# Designing a nanobody against holo-[acyl-carrier-protein] synthase

The target is holo-[acyl-carrier-protein] synthase from Azoarcus sp.: MIHGIGTDIVHIARIRTSLERHGERFAERILAESEREAWRASRDPARFLAKRFAAKEAFGKALGTGVAVPATLHAVAVDHDALGKPLYRYGDGLQTYLDDRRLNAHLSLTDENDYVVAFAVIETR

The starting nanobody, numbered sequentially along its chain, is: QVQLVESGGGLVQPGGSLRLSCAASGFDFFDYVMAWFRQAPGKEREGVSWLLVFIDRATYVDSVKDRFTISRHNANNTVYLQMNMLKPEDTAIYYCAAFSSDVGSFKAEAADYWGQGTQVTVSS

Modelled complex:
């Protein structure tokens, strides 16, 4: 059954401006440790960050907690399967939280020119 | 030494507007969530709006959405709350608060710093 849904839209230029102003410190506020290598290798760092931020905001809305303990920006990561489909990964605390409640999350991401949209669905197993 | 100083409160008629200011000093503004709380007589202090400063992302409780706007100036460490279409129910002491860098609980108990409060009274 559906536990919750969340969507978020991010203007990439706003991310780019913040990244230019604050450098890697800005990226570190958004990225889980596991995401930092991929970000440094990215051809479009601002778009990468926009996608990750949108995905994590959408997750928090779907969970109903917002981006807050247990689902902080660092506790949620975005990964991809063998076909390139985006999916969520979690730090140990958040993983336990979800397992205890039998929750599974799904992620869809899209971007167009200036914007990124993320959509999250959390369901009970 | 951290200071949060609110100003801009006062008496206003229903339907009117006020702009509250919170001048912040003594900490790195970028690393915080800045928030407005309010406390009506006989009620618990409740969150109104939050600003995730590092990315300028605003959140609001439903009762003030579309009427209140939280913002900040880039040139100074000041947070604003623009309050439009004010109702008698908005009467309260309004407090500025700061929460540390992990976007955590929006509960009053989790705030690191508080201002002194500024009174807003909406009455005919």
């Amino acid at each position: 059954m559906i536990h919750g849904i969340g969507t978020d839209i991010v203007h990439i230029a706003r991310i780019r401006t913040s990244l230019e102003r604050h450098g890697e410190r800005f990226a570190e506020r958004i990225l889980a440790e596991s995401e930092r290598e991929a970000w440094r290798a990215s051809r479009d760092p601002a778009r990468f960050l926009a996608k990750r931020f949108a995905a994590k905001e959408a997750f928090g809305k779907a969970l109903g907690t917002g981006v807050a303990v247990p689902a902080t920006l660092h506790a949620v990561a975005v990964d991809h399967d063998a076909l390139g489909k985006p999916l969520y990964r979690y730090g140990d605390g958040l993983q336990t939280y979800l397992d205890d409640r039998r929750l599974n999350a799904h992620l869809s991401l899209t971007d167009e020119n200036d914007y990124v949209v993320a959509f999250a669905v959390i369901e009970t197993r | 030494q951290v200071q949060l100083v609110e100003s801009g409160g006062g008496l206003v008629q229903p339907g009117g507007s006020l702009r509250l200011s919170c001048a912040a000093s003594g900490f790195d503004f970028f690393d915080y969530v800045m928030a407005w709380f309010r406390q009506a007589p006989g009620k618990e202090r409740e969150g109104v709006s939050w600003l995730l400063v590092f990315i300028d992302r605003a959140t609001y409780v439903d009762s003030v959405k579309d009427r209140f706007t939280i913002s900040r100036h880039n040139a100074n460490n000041t947070v604003y709350l623009q309050m439009n279409m004010l109702k008698p129910e908005d009467t309260a002491i309004y407090y500025c608060a700061a929460f540390s860098s992990d976007v955590g609980s929006f509960k009053a108990e989790a705030a690191d710093y508080w201002g002194q409060g500024t009174q807003v009274t909406v009455s005919s």

Every structure and effect described here comes from computer prediction, not from measurement.

## CDR1 and CDR2 against the target's helices

How does F30Y/A111V rate as a change to the binder, whose F30 lies against target H22, R25 and F26, and whose A111 has no lasting contact?

Neutral, by prediction, so the starting design remains the template. Y30 keeps its neighbours on the target, including a backbone hydrogen bond to R29, except for F26. V111 stays clear of the interface. Elsewhere, binder D102 gains a salt bridge to target R29 and binder V103 meets target T72, so gains and losses may cancel.

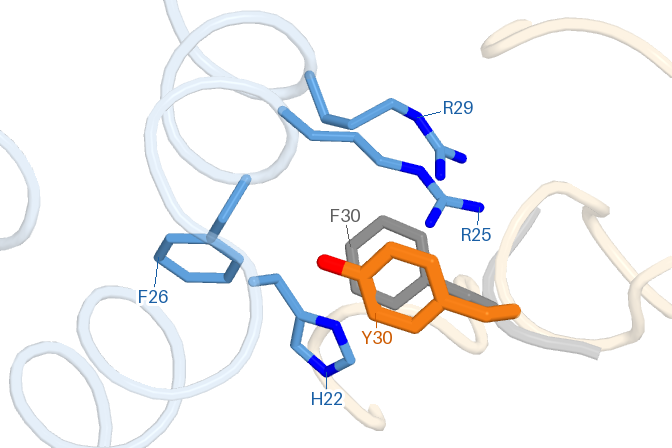
F30Y beside target H22, R25, F26 and R29, with the old side chain gray, the new one orange and the target's residues blue. The close-ups each come from a single predicted structure, whose polar contacts are dashed; some don't hold up in repeat predictions, and the text doesn't count them.

Does L52M/V103T/A108P bind more tightly than the template, where L52 grazes target R29, V103 grazes target V69 and A108 makes no stable contact?

Yes, it is predicted to, and it becomes the template. M52 reaches target F53 and V67, while T103 and P108 add no contacts. The flexible, unbranched methionine may fit this hydrophobic surface better than leucine, though the gain belongs to the three mutations together.

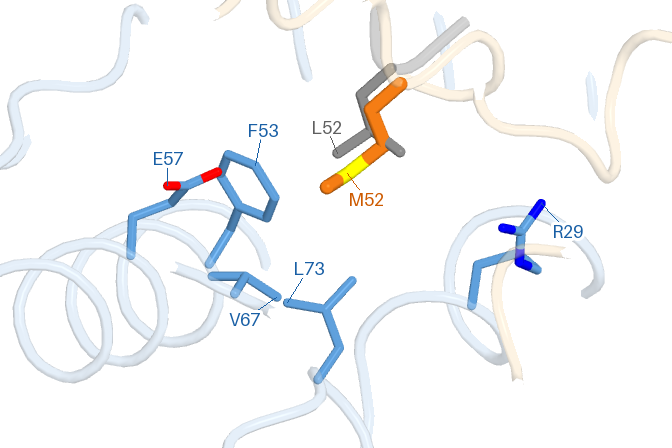
L52M among target R29, F53, E57, V67 and L73.

## CDR3 beside target R29 and A68

Is S101V/F106Y worth synthesizing for tighter binding, given that S101 hydrogen-bonds to target R29 and F106 rests on target A68?

Yes, the prediction suggests so, and both mutations join the template. Y106 stays on A68. V101 and binder D31 now press against R29 and binder D102 forms a salt bridge with it, although binder F30 loses its backbone bond there. Enclosing the arginine's long stem while pairing its charge may be worth more than the lost hydrogen bonds.

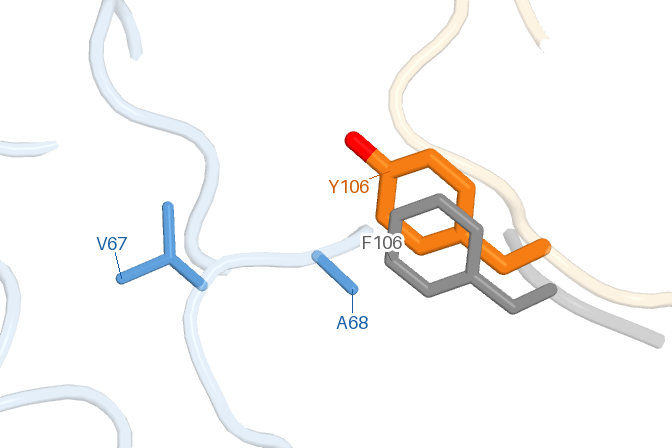
F106Y next to target V67 and A68.

How does A58P/V101L rate, when A58 has no settled contact and V101 leans on target R29?

Very harmful, according to the model. L101 still lies on R29 and binder M52 settles against target F53. However, binder R57 loses its salt bridge to target E57, binder D102 its bridge to R29, and binder G104 its backbone bond to target V69. Proline may distort the backbone beside R57, though this design does not separate the two mutations.

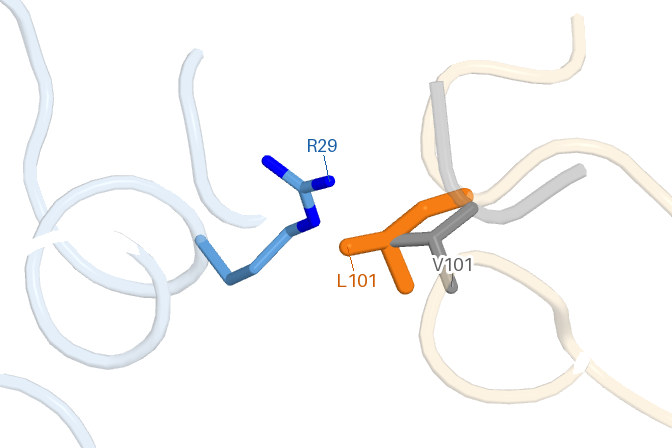
V101L against target R29.

## The CDR2 tip and neighbouring loops

Does D56G/S105T tighten binding, given that D56 only brushes target R14 and S105 only brushes target V69?

No, predicted binding is far weaker. G56 makes a backbone hydrogen bond to R14, but T105 falls out of contact and binder Y106 leaves target A68. The original residues may matter more for shaping their loops than for touching the target.

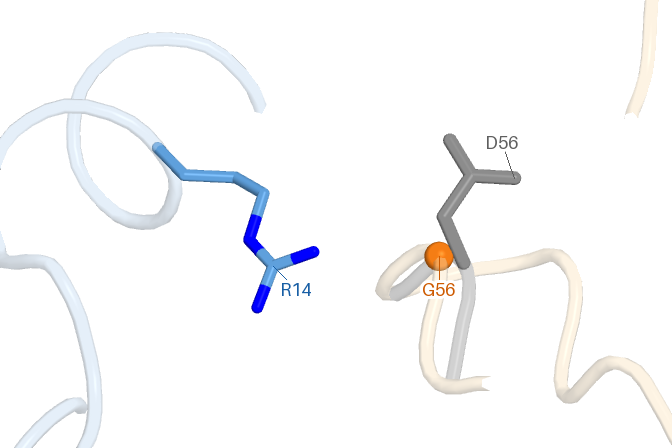
D56G near target R14.

Is I55R/D56E/S105G worth making? Besides those two lightly engaged residues, it replaces I55, which nestles against target I15, F26 and F53 and has a backbone bond to target R14.

No, it is expected to bind far worse. The model cannot place this binder reliably, so its contacts are unknown. Pushing a charged arginine into a hydrophobic patch is a plausible cause.

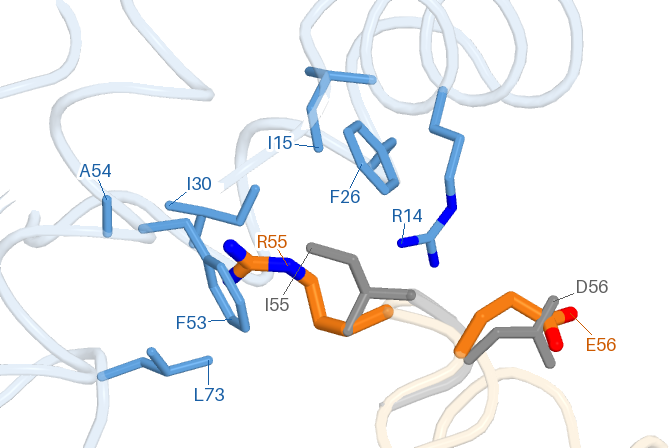
I55R/D56E laid onto the template's pose, with target R14, I15, F26 and F53.

What is the verdict on F30I/D102E, where F30 lies along target H22 and R25 and D102 pairs with target R29?

Strongly harmful, by prediction, with no dependable arrangement of the complex. Isoleucine stays hydrophobic and glutamate stays acidic, which suggests that the flat ring, the shorter acid's reach, or both are important.

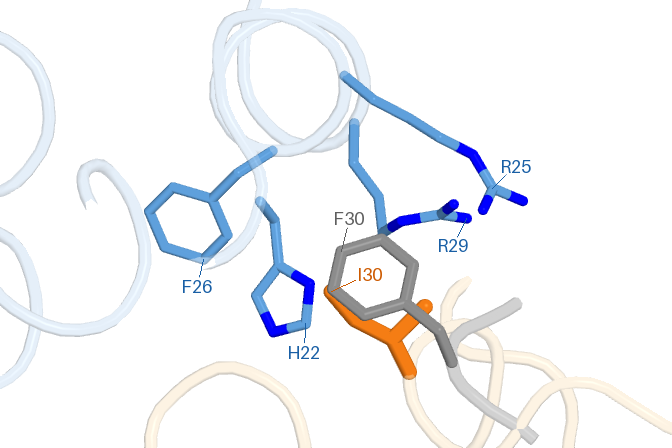
F30I beside target H22, R25, F26 and R29.

Does F30S/I55L bind more tightly than the template, in which F30 covers target H22 and R25 and I55 sits against target I15, F26 and F53?

No, far less tightly in the model. The binder docks differently, with S30 against target R29 and L55 against target F53, V67 and L73. Removing the ring and moving a side-chain branch may undo the fit that holds the original orientation.

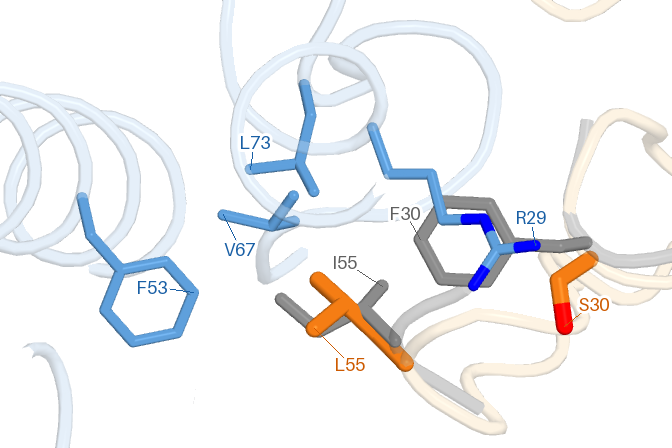
F30S/I55L with the old binder laid onto the new pose, beside target R29, F53, V67 and L73.

Does I55L/D56E/Y106F merit synthesis, with I55 on that same hydrophobic patch, D56 skimming target R14 and Y106 on target A68?

No, its computed binding is far worse, and its position on the target is uncertain. This second setback involving leucine hints that position 55 needs isoleucine's shape, although the longer acid or the missing tyrosine hydroxyl could also contribute.

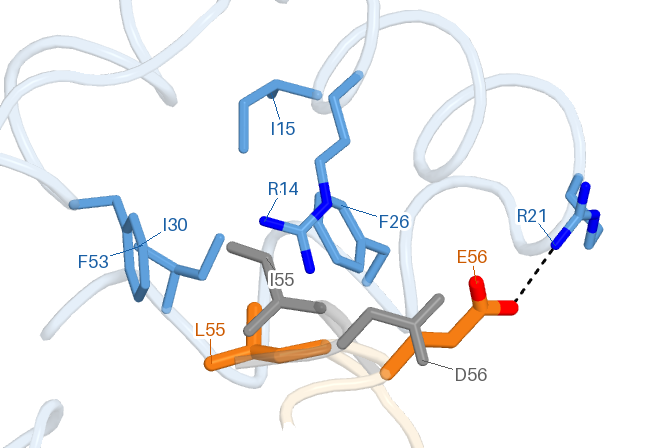
I55L/D56E among target R14, I15, F26 and F53.

## CDR3 and the binder's acidic residues

How does V101I/Y106I rate, given that V101 touches target R29 and Y106 touches target A68?

Very damaging to predicted binding. I101 stays on R29, but I106 loses hold of the target and binder D31 no longer lies snugly against R29. A shorter, branched side chain probably cannot cover the target loop as an aromatic ring does.

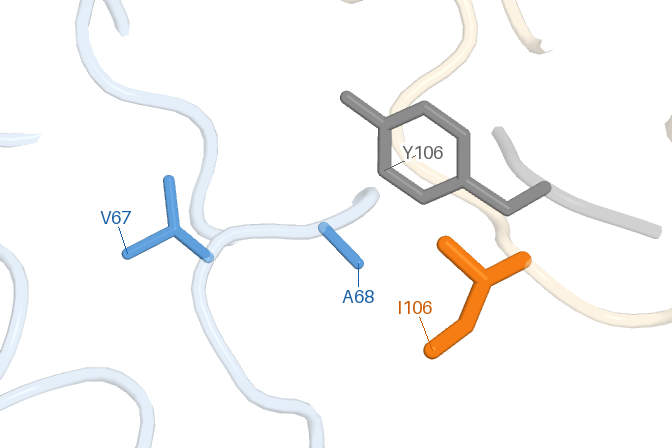
Y106I next to target V67 and A68.

Does D28G/D102N hold the target more tightly than the template, whose D28 and D102 form salt bridges with target R25 and R29 respectively?

No, it is predicted to hold far more weakly. G28 has no lasting contact, N102 only grazes target H74, and binder V101 slips off R29, although binder M52 meets target F53. Asparagine is close to aspartate in size, so lost charge is a likely factor, at either position or both.

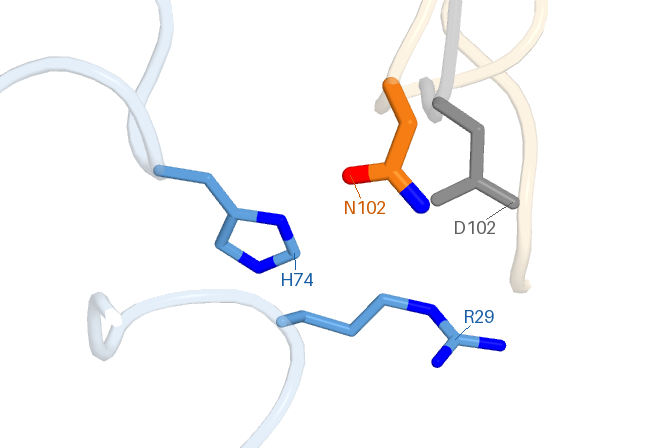
D102N with target R29 and H74.

Is D31G/D102I a candidate for synthesis, when D31 pairs with target R25 and R29 and D102 also pairs with R29?

No, it is expected to bind worse. G31 and I102 hardly reach R29, and binder V101 loses its contact there too. Again, the target's arginines appear to need acidic partners.

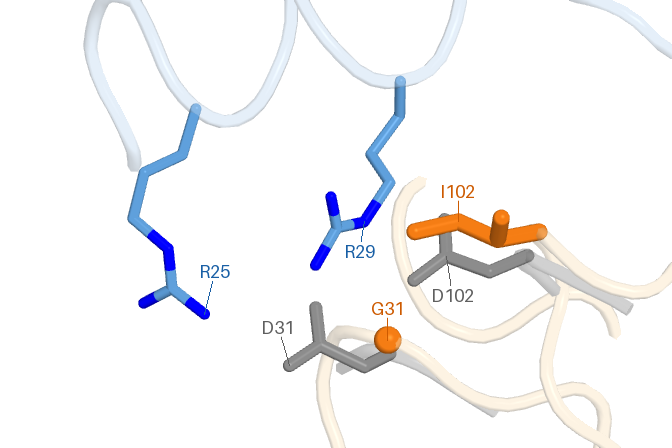
D31G/D102I beside target R25 and R29.

How should I55T/D102G be judged, with I55 against target I15, F26 and F53 and D102 bridging to target R29?

As very harmful in the model, which finds no trustworthy placement. Threonine is branched like isoleucine but smaller and polar, and glycine cannot form a salt bridge, so two separate anchors probably suffer at once.

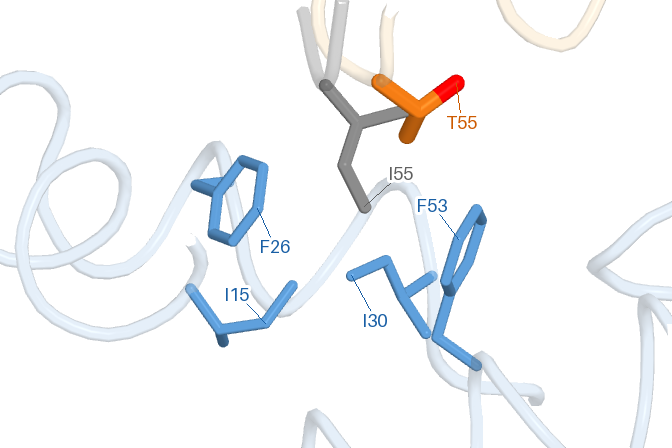
I55T among target I15, F26, I30 and F53.

Does F54Q/D102W improve on the template's grip, where F54 sits among target F26, R29, I30 and L73 and D102 pairs with R29?

No, modelled binding is far weaker, and the docking is too uncertain to read. Polar glutamine is presumably a poor substitute for a ring in these largely hydrophobic surroundings, while tryptophan puts bulk in place of a charge.

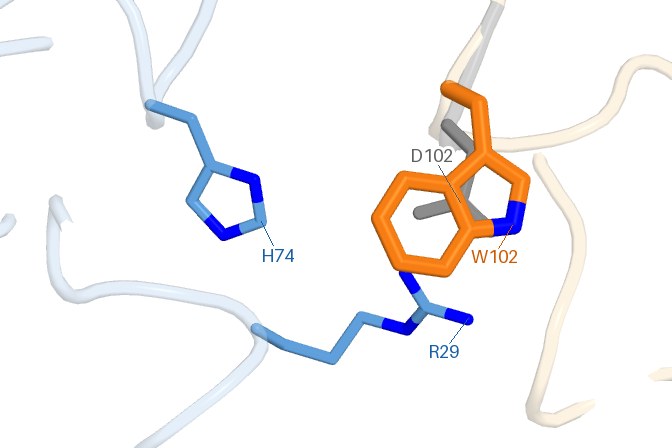
D102W laid onto the template's pose, near target R29 and H74.

## Around target R25 and R29

Is D31Y/Y106N worth synthesizing, given D31's salt bridges to target R25 and R29 and Y106's contact with target A68?

No, it is predicted to bind much worse. Y31 lies against both arginines and hydrogen-bonds to R25, and binder M52 meets target F53. But N106 disengages, and binder G104 loses its backbone bond to target V69. The new contacts apparently cannot repay the lost charge pairing and the loosened CDR3.

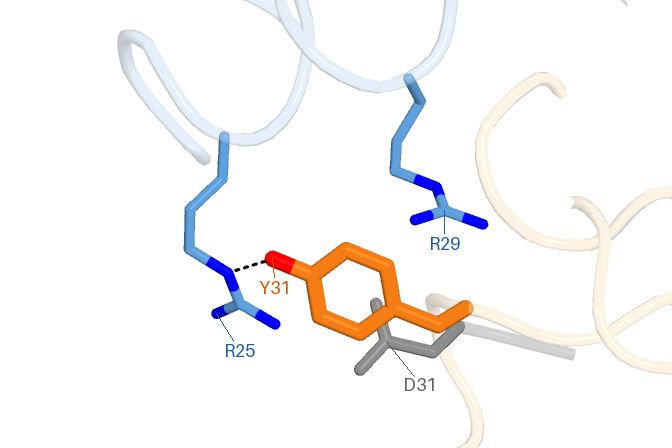
D31Y against target R25 and R29.

How does D31Y/V101E/G104V rate, when D31 pairs with those arginines, V101 rests on target R29 and G104 bonds backbone to backbone with target V69?

Severely harmful, the prediction says, and no reliable complex emerges. An acid at 101 does not rescue this combination. Valine may also crowd the close backbone approach that glycine allows.

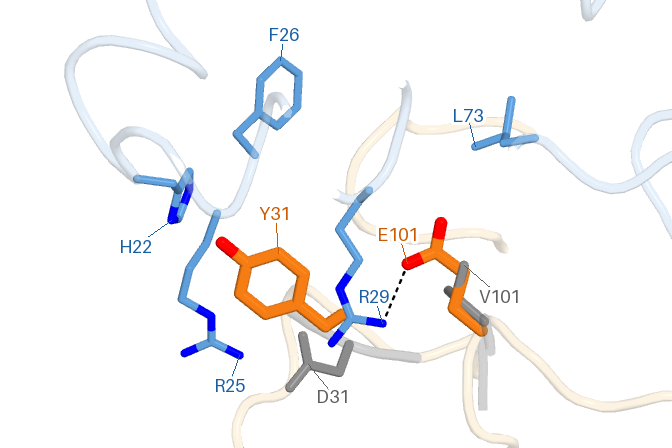
D31Y/V101E with target H22, R25, F26, R29 and L73.

Does F30N/D31Q/D56S bind more tightly, given that F30 lies on target H22 and R25, D31 bridges target R25 and R29, and D56 brushes target R14?

No, computed binding is much weaker, and the binder's placement is unresolved. Neutral amides at 30 and 31 offer neither an aromatic face nor a negative charge, which may explain the loss.

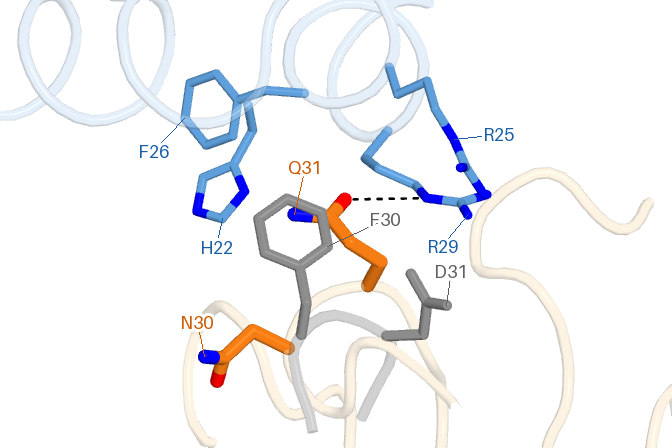
F30N/D31Q beside target H22, R25, F26 and R29.

Is F99I/V101L worth making, where F99 has no stable contact and V101 leans on target R29?

Yes, it is expected to bind better, and it becomes the template. I99 stays out of contact and L101 remains on R29. Binder M52 and F54 gain contact with target F53, and binder Y106 with target G66, while binder D31 sits less snugly on R29. I99 may help indirectly by resettling the loops, but the contacts do not reveal which mutation matters. Leucine's acceptance here points toward proline as the trouble in A58P/V101L.

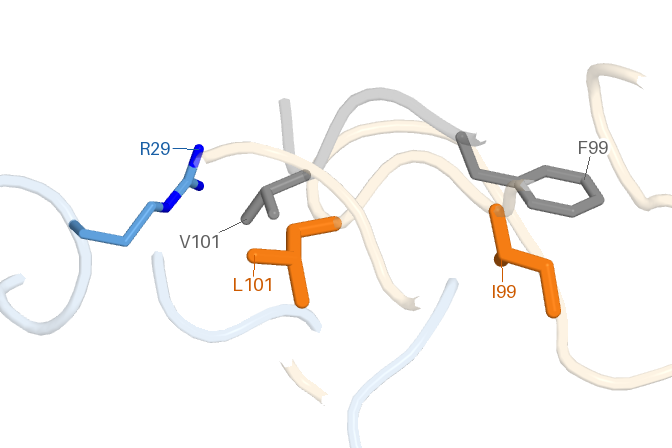
F99I/V101L with target R29.

## The whole interface

The best design carries L52M/F99I/S101L/V103T/F106Y/A108P and is predicted to bind far better than the start: QVQLVESGGGLVQPGGSLRLSCAASGFDFFDYVMAWFRQAPGKEREGVSWLMVFIDRATYVDSVKDRFTISRHNANNTVYLQMNMLKPEDTAIYYCAAISLDTGSYKPEAADYWGQGTQVTVSS

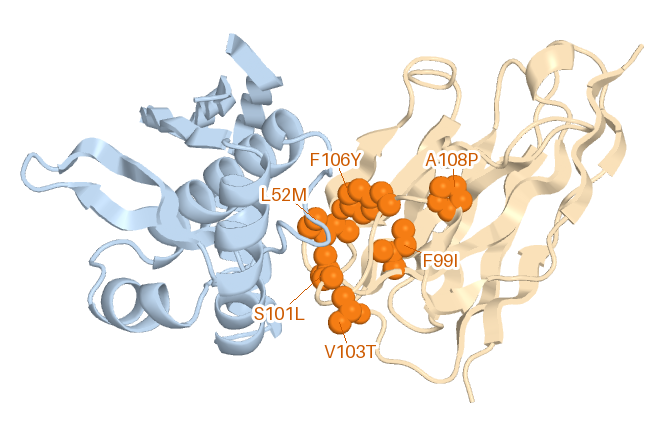
The final complex, with the target pale blue, the binder pale orange and side chains that differ from the start as orange spheres.

What does this target want from a binder?

The predictions favor a hydrophobic CDR2, with M52, aromatic F54 and branched I55 together covering target I15, F26, I30, F53 and L73. Beside them, binder D56 makes a backbone bond to target R14, and binder R57, which no design changes, pairs with target D8 and E57.

Around target R25 and R29, they favor aspartates at binder positions 28, 31 and 102, an aromatic ring at 30, and an aliphatic side chain such as leucine at 101. Along the target loop from G66 to V69, they favor glycine at binder position 104 for backbone pairing and tyrosine at 106, which covers the loop and hydrogen-bonds to the backbone of target V67.

They disfavor designs that remove those acids or rings, replace binder I55 or D56, or put proline at 58. Since every design changes several residues at once, these preferences are inferences from combinations.